# Mutating a nanobody against a bacterial nuclear transport factor 2 family protein

A tryptophan in a loop, flanked by leucine-rich helices, was the most distinctive residue of the site studied on this bacterial nuclear transport factor 2 family protein. All structures and binding effects described here were predicted by computation, and none was measured.

Target sequence: MHPNEQLIERFYQSFQKRDADGMAACYHQDVLFSDPVFPDLRGDAARGMWRMLCARGKDLELTFNAVRADDSTGSAHWEARYTFSGSGRKVHNTIDAQFEFRDGKIYRHEDQFDFWRWSRMALGPAGLLLGWTPILRNGVRKKAAKGLADFMAKSR

Starting nanobody: QVQLQESGGGLVQAGGSLRLSCAASGNISRLNVRGWYRQAPGKEREFVASILSDGSTKYADSVKGRFTISRDNAKNTVYLQMNSLKPEDTAVYYCAVVEFTADGELRLELYWGQGTQVTVSS

Modelled complex:
Amino acid sequence: MHPNEQLIERFYQSFQKRDADGMAACYHQDVLFSDPVFPDLRGDAARGMWRMLCARGKDLELTFNAVRADDSTGSAHWEARYTFSGSGRKVHNTIDAQFEFRDGKIYRHEDQFDFWRWSRMALGPAGLLLGWTPILRNGVRKKAAKGLADFMAKSR
Amino acid sequence: QVQLQESGGGLVQAGGSLRLSCAASGNISRLNVRGWYRQAPGKEREFVASILSDGSTKYADSVKGRFTISRDNAKNTVYLQMNSLKPEDTAVYYCAVVEFTADGELRLELYWGQGTQVTVSS
Repeated sequence: MHPNEQLIERFYQSFQKRDADGMAACYHQDVLFSDPVFPDLRGDAARGMWRMLCARGKDLELTFNAVRADDSTGSAHWEARYTFSGSGRKVHNTIDAQFEFRDGKIYRHEDQFDFWRWSRMALGPAGLLLGWTPILRNGVRKKAAKGLADFMAKSR
Repeated sequence: QVQLQESGGGLVQAGGSLRLSCAASGNISRLNVRGWYRQAPGKEREFVASILSDGSTKYADSVKGRFTISRDNAKNTVYLQMNSLKPEDTAVYYCAVVEFTADGELRLELYWGQGTQVTVSS
């Protein structure tokens, strides 16, 4: 198994145990992270986002597979099942991850998932009607960014 | 406060066409999404089509190419033109409106119509 494949596996195995320090240890100091909800997180903000998810994801069930990597890039598929706190609705999200490596660490991490599918599960009929629109996506992004900033301020 | 009234449903032979209308009354904000859902007997309500206030549209895969959503702002009405109808299109069709703000506070108000029956015979 390539060392960078082992690195990806440690990242997701840490997440499965809600071990935020284990996840952070896989990241480069200057890591760049993006997904449909958090489009541009850097360094401490990226690590903070995973710490927030580990702290708040009490019923999170996570699986991953299709881990592949070489010296410079990697990919994985992962799925998360949880209760969305904003609505109490059950979510089954399916995510494709892309990675770039530097100095034996994850330097760039891009997650892709279907935001419209997510919004239907998380927000119900309103999400299904709206979730394809940039207006809902931008609104969710703003609310998520505020939530992360508040979490990091309280956690130092 | 928003009331929605669907019309235009009925019985039609497979391959036929129907045009549904949804007239809205009450105050609707400029920033809104309107759409159509349908519910067949014993099934969950499913998405059909939606139209944003800027005119952009979205369709379910099962109706793409056969159904067209449009709006007439002067009449405060949204339409669903249904062509090439199939027996599996048989359902109660519901109009829906969502109003929202996008300035960082997500306030969503969802309104439903009473539904109109569409029956497609083979």

Residues were numbered sequentially along each chain, without an antibody numbering scheme. The starting binder met the target's Trp132 through CDR2, the helix around Leu129 through CDR1, CDR3 and the framework, and the helix beginning near Ile135 largely through CDR3. In each round, a script mutated the best design so far, called the reference, and the variant was compared with it.

## Round 1: L31R

L31R, in CDR1, was predicted to be tolerated, with no clear gain or loss. The binder's Leu31 had rested against the target's Ile135, which arginine only grazed. That hydrophobic contact therefore seemed to contribute little, and the starting design remained the reference.

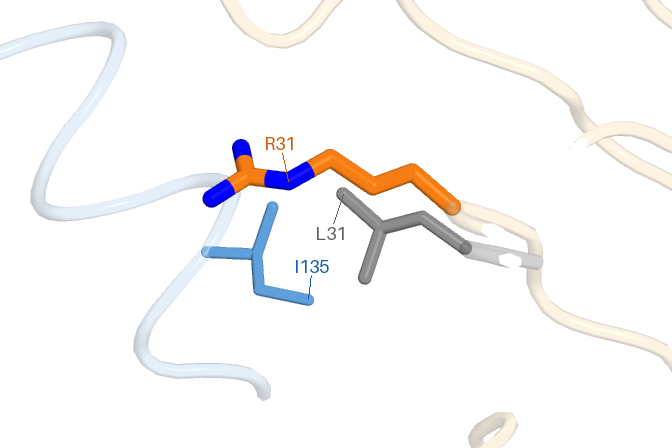
L31R beside the target's Ile135, with the old side chain in gray, the new one in orange and target residues in blue. Throughout, dashed lines are the polar contacts of just the one model drawn; the description keeps to bonds found in a majority of the models.

## Round 2: K58E/T101D

K58E/T101D gave a poorer predicted binder and was dropped. In CDR2, Lys58 had lain against the target's Trp116 and Trp132, while Thr101 in CDR3 had made no consistent contact. The variant could not be placed reliably on the target. Glutamate may suit aromatic faces less well than a long, positively charged lysine, but the two mutations could not be separated.

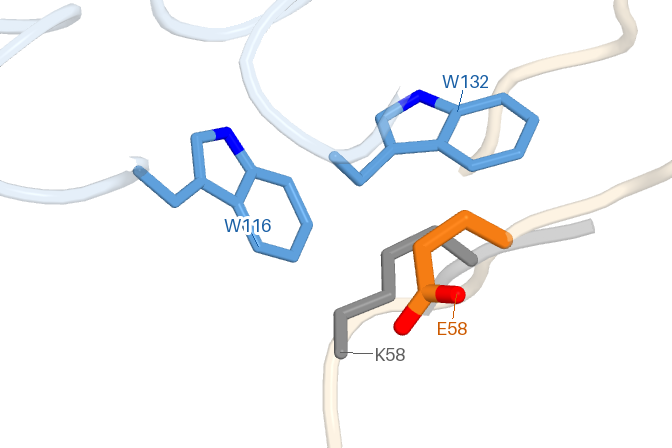
K58E with the target's Trp116 and Trp132.

## Round 3: G104E

G104E, in CDR3, was expected to enhance affinity and became the reference. Glycine had only brushed the target's Lys142, whereas glutamate reached Lys146, and the binder's Ala102 gained a backbone hydrogen bond to Lys142. An acidic side chain plausibly suited this lysine-rich stretch, although no salt bridge was modelled. The gain came despite the binder's Val98 and Leu108 losing contact with the target's Leu130.

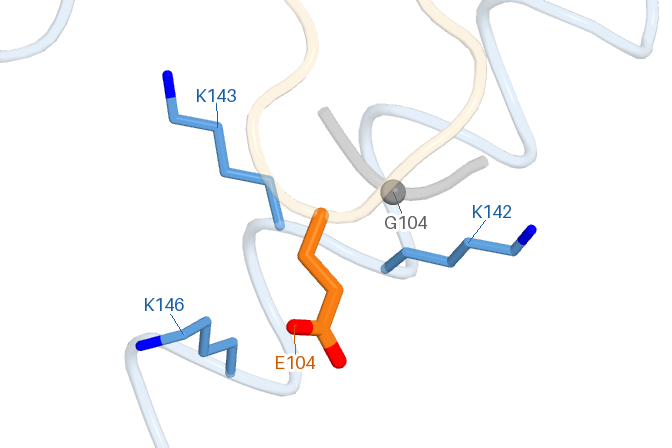
G104E with the target's Lys142, Lys143 and Lys146.

## Round 4: S50T

The CDR2 mutation S50T was predicted to be damaging and was not kept. Serine had touched the target's Leu129 and formed hydrogen bonds to its backbone and to Trp132. Threonine kept the backbone bond but only leaned against Trp132, and the binder's Leu52 lost the target's Ile135. New CDR3 contacts did not compensate, suggesting that the extra methyl group disturbed a closely fitted polar site.

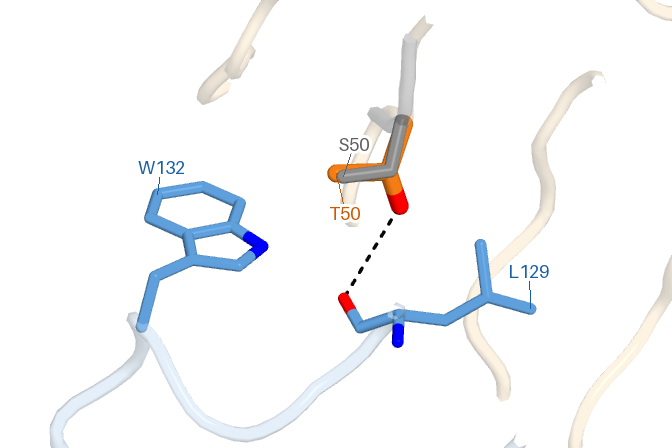
S50T with the target's Leu129 and Trp132.

## Round 5: T57S

With T57S in CDR2, the nanobody was a better predicted binder, and the mutation was carried forward. Both threonine and serine made only marginal contact with the target's Trp132. The binder's Leu108 gained a contact with the target's Ala126, but nothing at the mutated position explained the improvement.

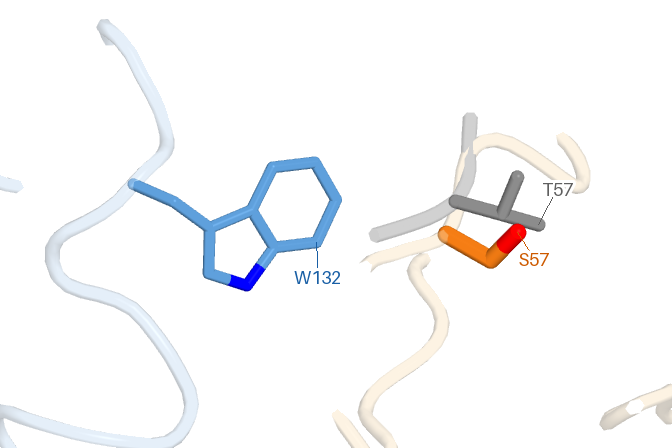
T57S beside the target's Trp132.

## Round 6: L106I

L106I, in CDR3, was expected to reduce affinity, so the reference stood. Leucine had spanned the target's Leu136, Gly139, Val140 and Lys143, while isoleucine retained only Gly139 and Val140. The binder's Phe100 picked up Leu136, but its Leu108 lost that residue and its Glu104 left Lys142 and Lys146. Branching closer to the backbone may have changed how this version of the loop sat on the helix.

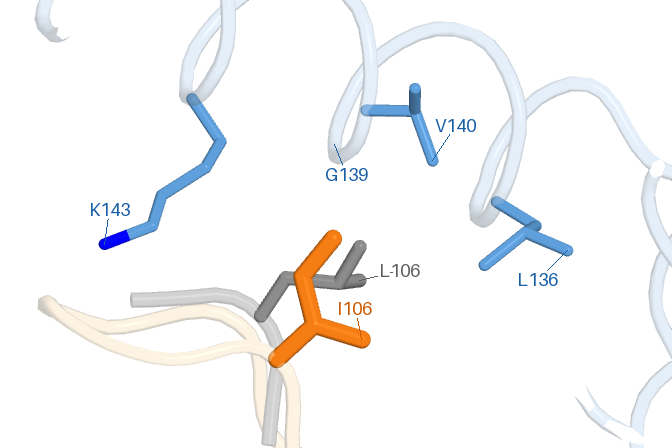
L106I with the target's Leu136, Gly139, Val140 and Lys143.

## Round 7: E104I

A poorer predicted binder resulted from E104I, and glutamate was retained. Glu104 had contacted the target's Lys142 and Lys146; isoleucine reached only Lys146, and the binder's Leu108 lost the target's Ala126 and Leu136. Since glutamate had outperformed both glycine and isoleucine, its charge or reach probably mattered more than bulk alone.

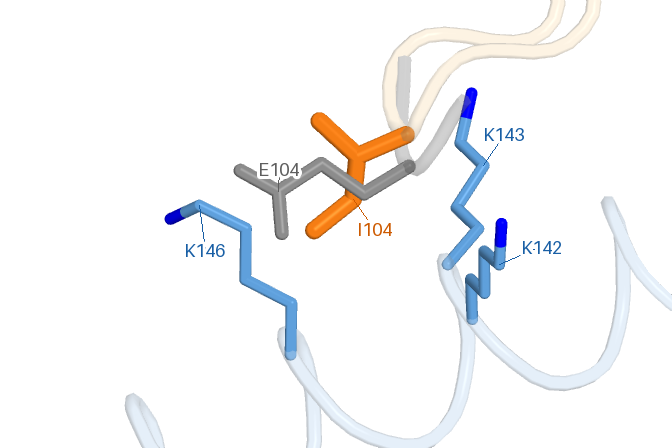
E104I with the target's Lys142, Lys143 and Lys146.

## Round 8: K58Y

K58Y was predicted to be severely damaging and was discarded. Tyrosine met the target's Trp116 and Trp132 just as lysine had, while in CDR3 Glu104 lost the target's Lys142 and Leu108 lost its Leu136. The contacts hardly accounted for so large a penalty. One possibility was that the tryptophans favored lysine's flexibility and positive charge, which can interact well with aromatic rings.

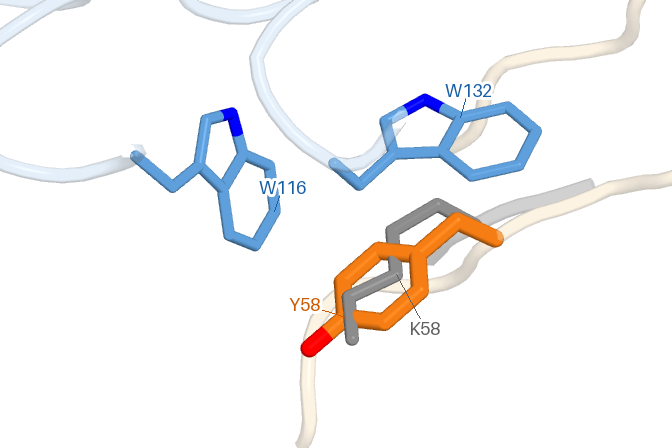
K58Y with the target's Trp116 and Trp132.

## Round 9: A96W

A96W, at the base of CDR3, was expected to reduce affinity sharply and was rejected. Alanine had just skimmed the target's Leu129, and with tryptophan no dependable binding arrangement emerged. The large ring probably lacked room, either against the target or within the nanobody itself.

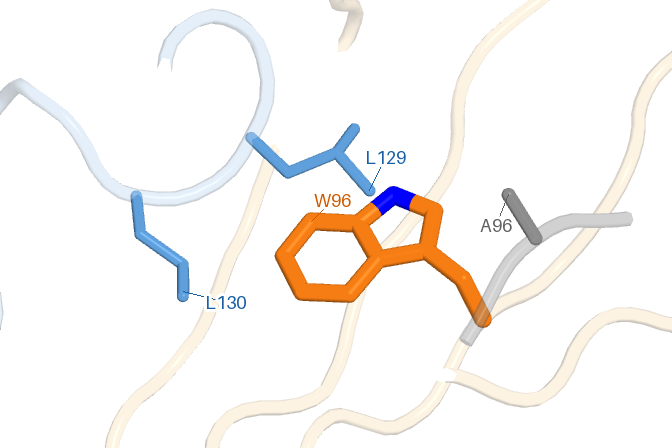
A96W with the target's Leu129 and Leu130.

## Round 10: V33I/K58E

The pair V33I/K58E made a much poorer predicted binder and was not adopted. Val33 in CDR1 had sat against the target's Leu129 and Leu130, and Lys58 against Trp116 and Trp132, but the variant's position on the target was uncertain. Its sharing K58E with round 2 cast suspicion on the charge reversal, although crowding by isoleucine could also have contributed.

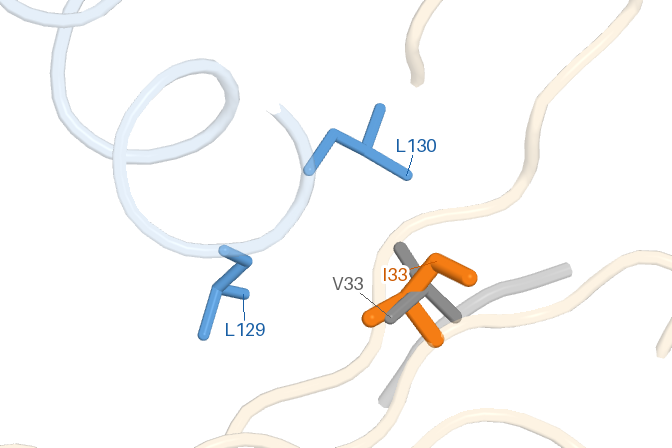
V33I with the target's Leu129 and Leu130.

## Round 11: A102V

A102V, in CDR3, was predicted to be advantageous and joined the reference. Valine preserved alanine's backbone hydrogen bond to the target's Lys142, while the binder's Glu104 lost contact with that lysine. No new contact accounted for the gain; the branched side chain might have steadied the loop.

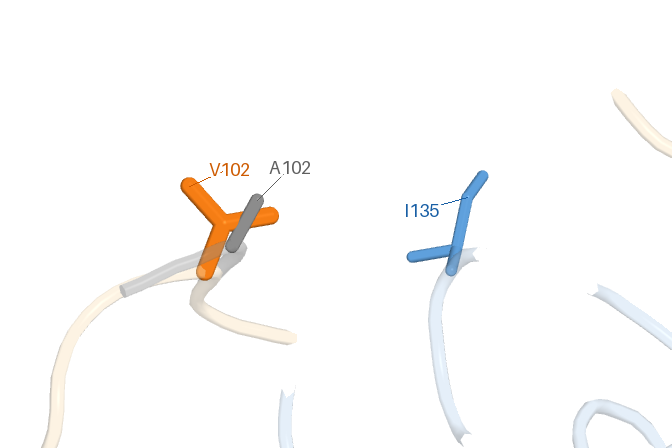
A102V near the target's Ile135.

## Round 12: S50D/L52Q

Affinity was expected to fall steeply with S50D/L52Q, both in CDR2, and neither was kept. Ser50 had bonded to the target's Leu129 backbone and Trp132, while Leu52 had covered Trp132, Thr133 and Ile135. The variant could not be modelled in a trustworthy complex. Aspartate cannot ordinarily donate a hydrogen bond as serine does, and glutamine brought polarity to a largely hydrophobic patch, so either could have been responsible.

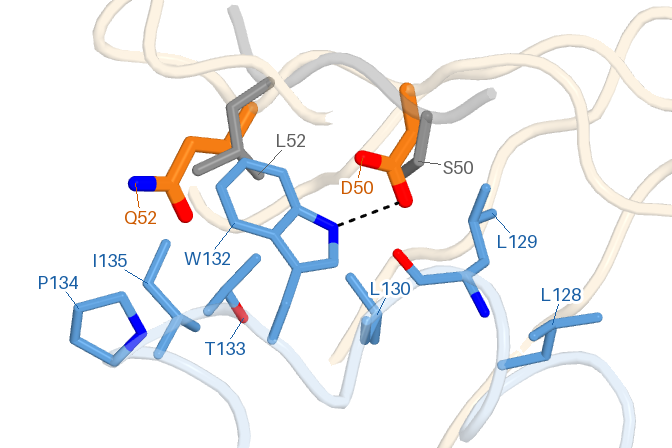
S50D/L52Q with the target's Leu129, Trp132, Thr133 and Ile135 among the surrounding residues.

## Round 13: L52S

L52S alone was predicted to be highly damaging, leaving the reference unchanged. Serine retained the target's Trp132 but lost Thr133 and Ile135. The binder's Tyr37 gained the target's Leu128, yet Val102 lost its hydrogen bond to Lys142, and Leu108 lost Ala126 and Leu136. Leucine's hydrophobic bulk thus appeared to help seat CDR3 as well as CDR2.

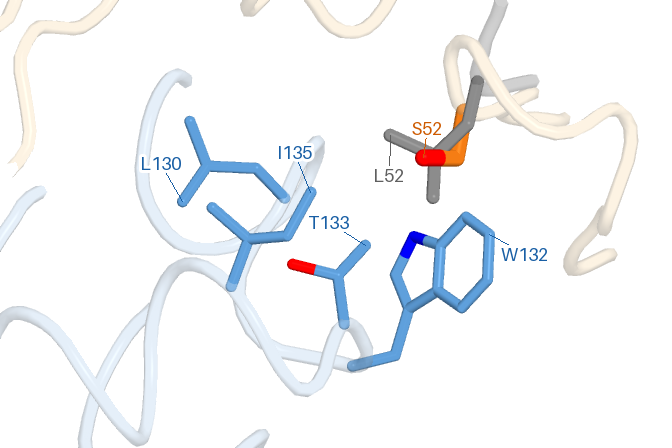
L52S with the target's Leu130, Trp132, Thr133 and Ile135.

## Round 14: G35K/K58L

G35K/K58L yielded a far poorer predicted binder and was set aside. Gly35 in CDR1 had lain at the edge of contact with the target's Leu129, and Lys58 against Trp116 and Trp132. No convincing placement was found for the variant. A lysine forced toward Leu129, the loss of charge beside the tryptophans, or both could have caused this.

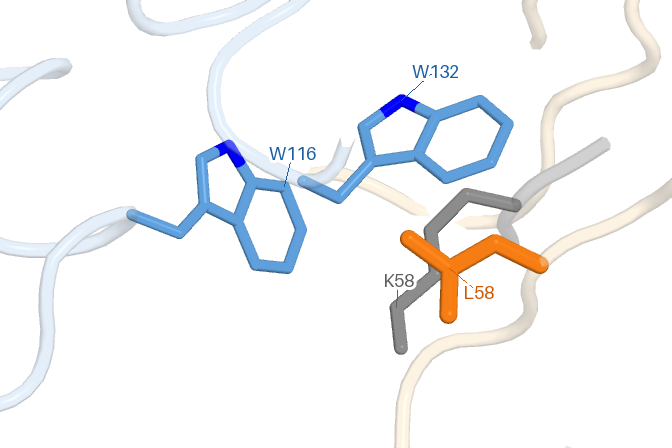
K58L with the target's Trp116 and Trp132.

## Round 15: R34M/V98L

R34M/V98L was expected to enhance affinity, and both mutations entered the reference. In CDR1, methionine had as little contact with the target's Leu129 as arginine had. In CDR3, Val98 had touched the target's Ala126 and Leu129, whereas leucine touched Ala126 and Leu130. The binder's Tyr37 gained the target's Leu128, and its Leu108 lost Ala126. A better hydrophobic fit was plausible, but neither mutation could be credited individually.

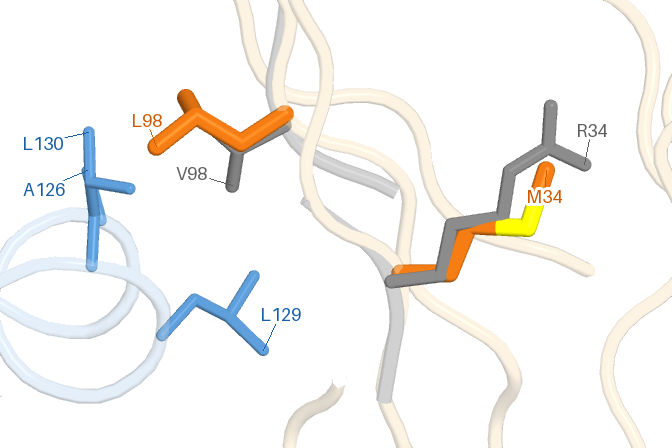
R34M/V98L with the target's Ala126, Leu129 and Leu130.

## Round 16: F100W/L106W

The CDR3 pair F100W/L106W was predicted to be damaging and was not retained. Trp100 kept phenylalanine's contacts with the target's Leu130 and Ile135. Trp106 held the target's Leu136 and Gly139 but exchanged Val140 for Lys143, with which it also made a backbone hydrogen bond. The binder's Glu104 lost Lys146, hinting that one or both larger rings had shifted the loop.

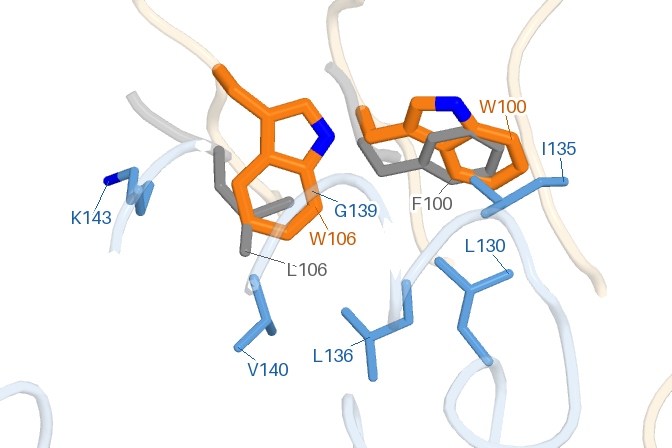
F100W/L106W with the target's Leu130, Ile135, Leu136, Gly139, Val140 and Lys143.

## Round 17: S56I

S56I, in CDR2, left predicted affinity essentially unchanged, and serine stayed. Isoleucine lay against the target's Trp132 as serine had, with no changes elsewhere. Added hydrophobic surface apparently offered little at this position.

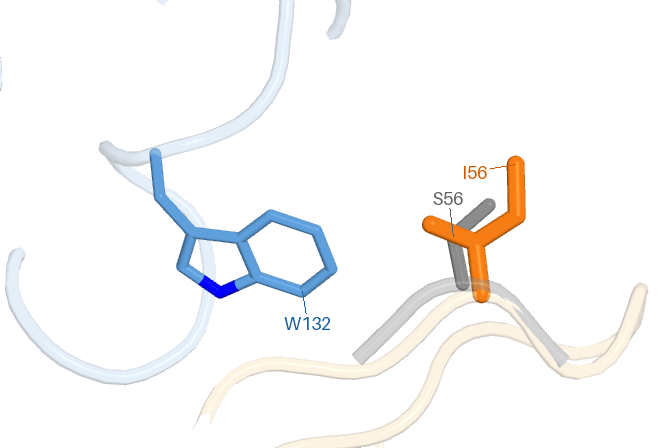
S56I beside the target's Trp132.

## Round 18: S56N/L106I

S56N/L106I was predicted to be tolerated but did not displace the reference. Asparagine preserved serine's contact with the target's Trp132, and Ile106 kept Gly139 and Val140 while trading Leu136 for Lys143. The binder's Glu105 formed a salt bridge with Lys143, and its Leu98 and Val102 gained the target's Leu129 and Ile135, respectively. Conversely, Val102 lost its bond to Lys142, Glu104 lost Lys146 and Leu108 lost Leu136. These changes may have balanced out; the contrast with round 6 could have reflected S56N or the mutations adopted since.

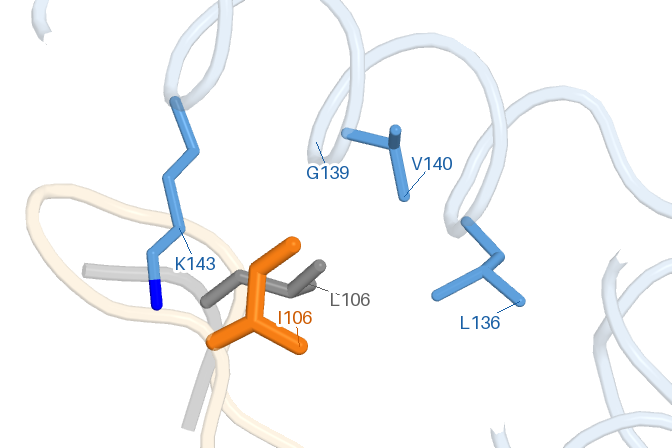
L106I with the target's Leu136, Gly139, Val140 and Lys143.

## The final design and what the target favored

The best design came from round 15 and carried R34M/T57S/V98L/A102V/G104E. It was a much better predicted binder than the starting nanobody, and its interface was modelled with confidence.

Final nanobody: QVQLQESGGGLVQAGGSLRLSCAASGNISRLNVMGWYRQAPGKEREFVASILSDGSSKYADSVKGRFTISRDNAKNTVYLQMNSLKPEDTAVYYCAVLEFTVDEELRLELYWGQGTQVTVSS

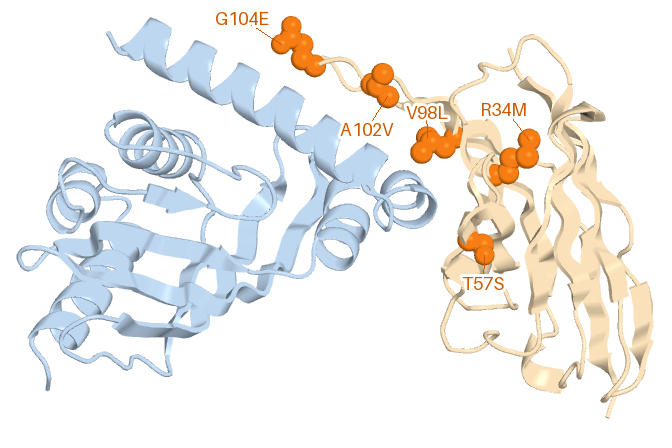
The final complex, with the target in pale blue, the binder in pale orange and the side chains that differ from the start as orange spheres.

Around the target's Trp132, the predictions favored a precise CDR2: a small hydrogen-bonding serine at 50, a hydrophobic leucine at 52 and a long, cationic lysine at 58 that also met Trp116. The binder's positions 31 and 56 were more permissive.

The target's surface from Pro125 to Leu130 was covered by the binder's Val33, Leu98, Phe100 and Leu110, together with framework residues Tyr37, Phe47 and Trp112. Tyr37, which was never varied, also bonded to the Pro125 backbone. Along the next helix, the predictions favored leucine at 106 against the target's Leu136, Gly139 and Val140, and glutamate at 104 facing Lys142 and Lys146. Valine at 102 and serine at 57 helped for less evident reasons.

The predictions argued against replacing the binder's Ser50 or Lys58, making position 52 polar, or putting tryptophan at 96. More tentatively, because they were tested only in pairs, lysine at 35 and tryptophans at 100 and 106 were also best avoided.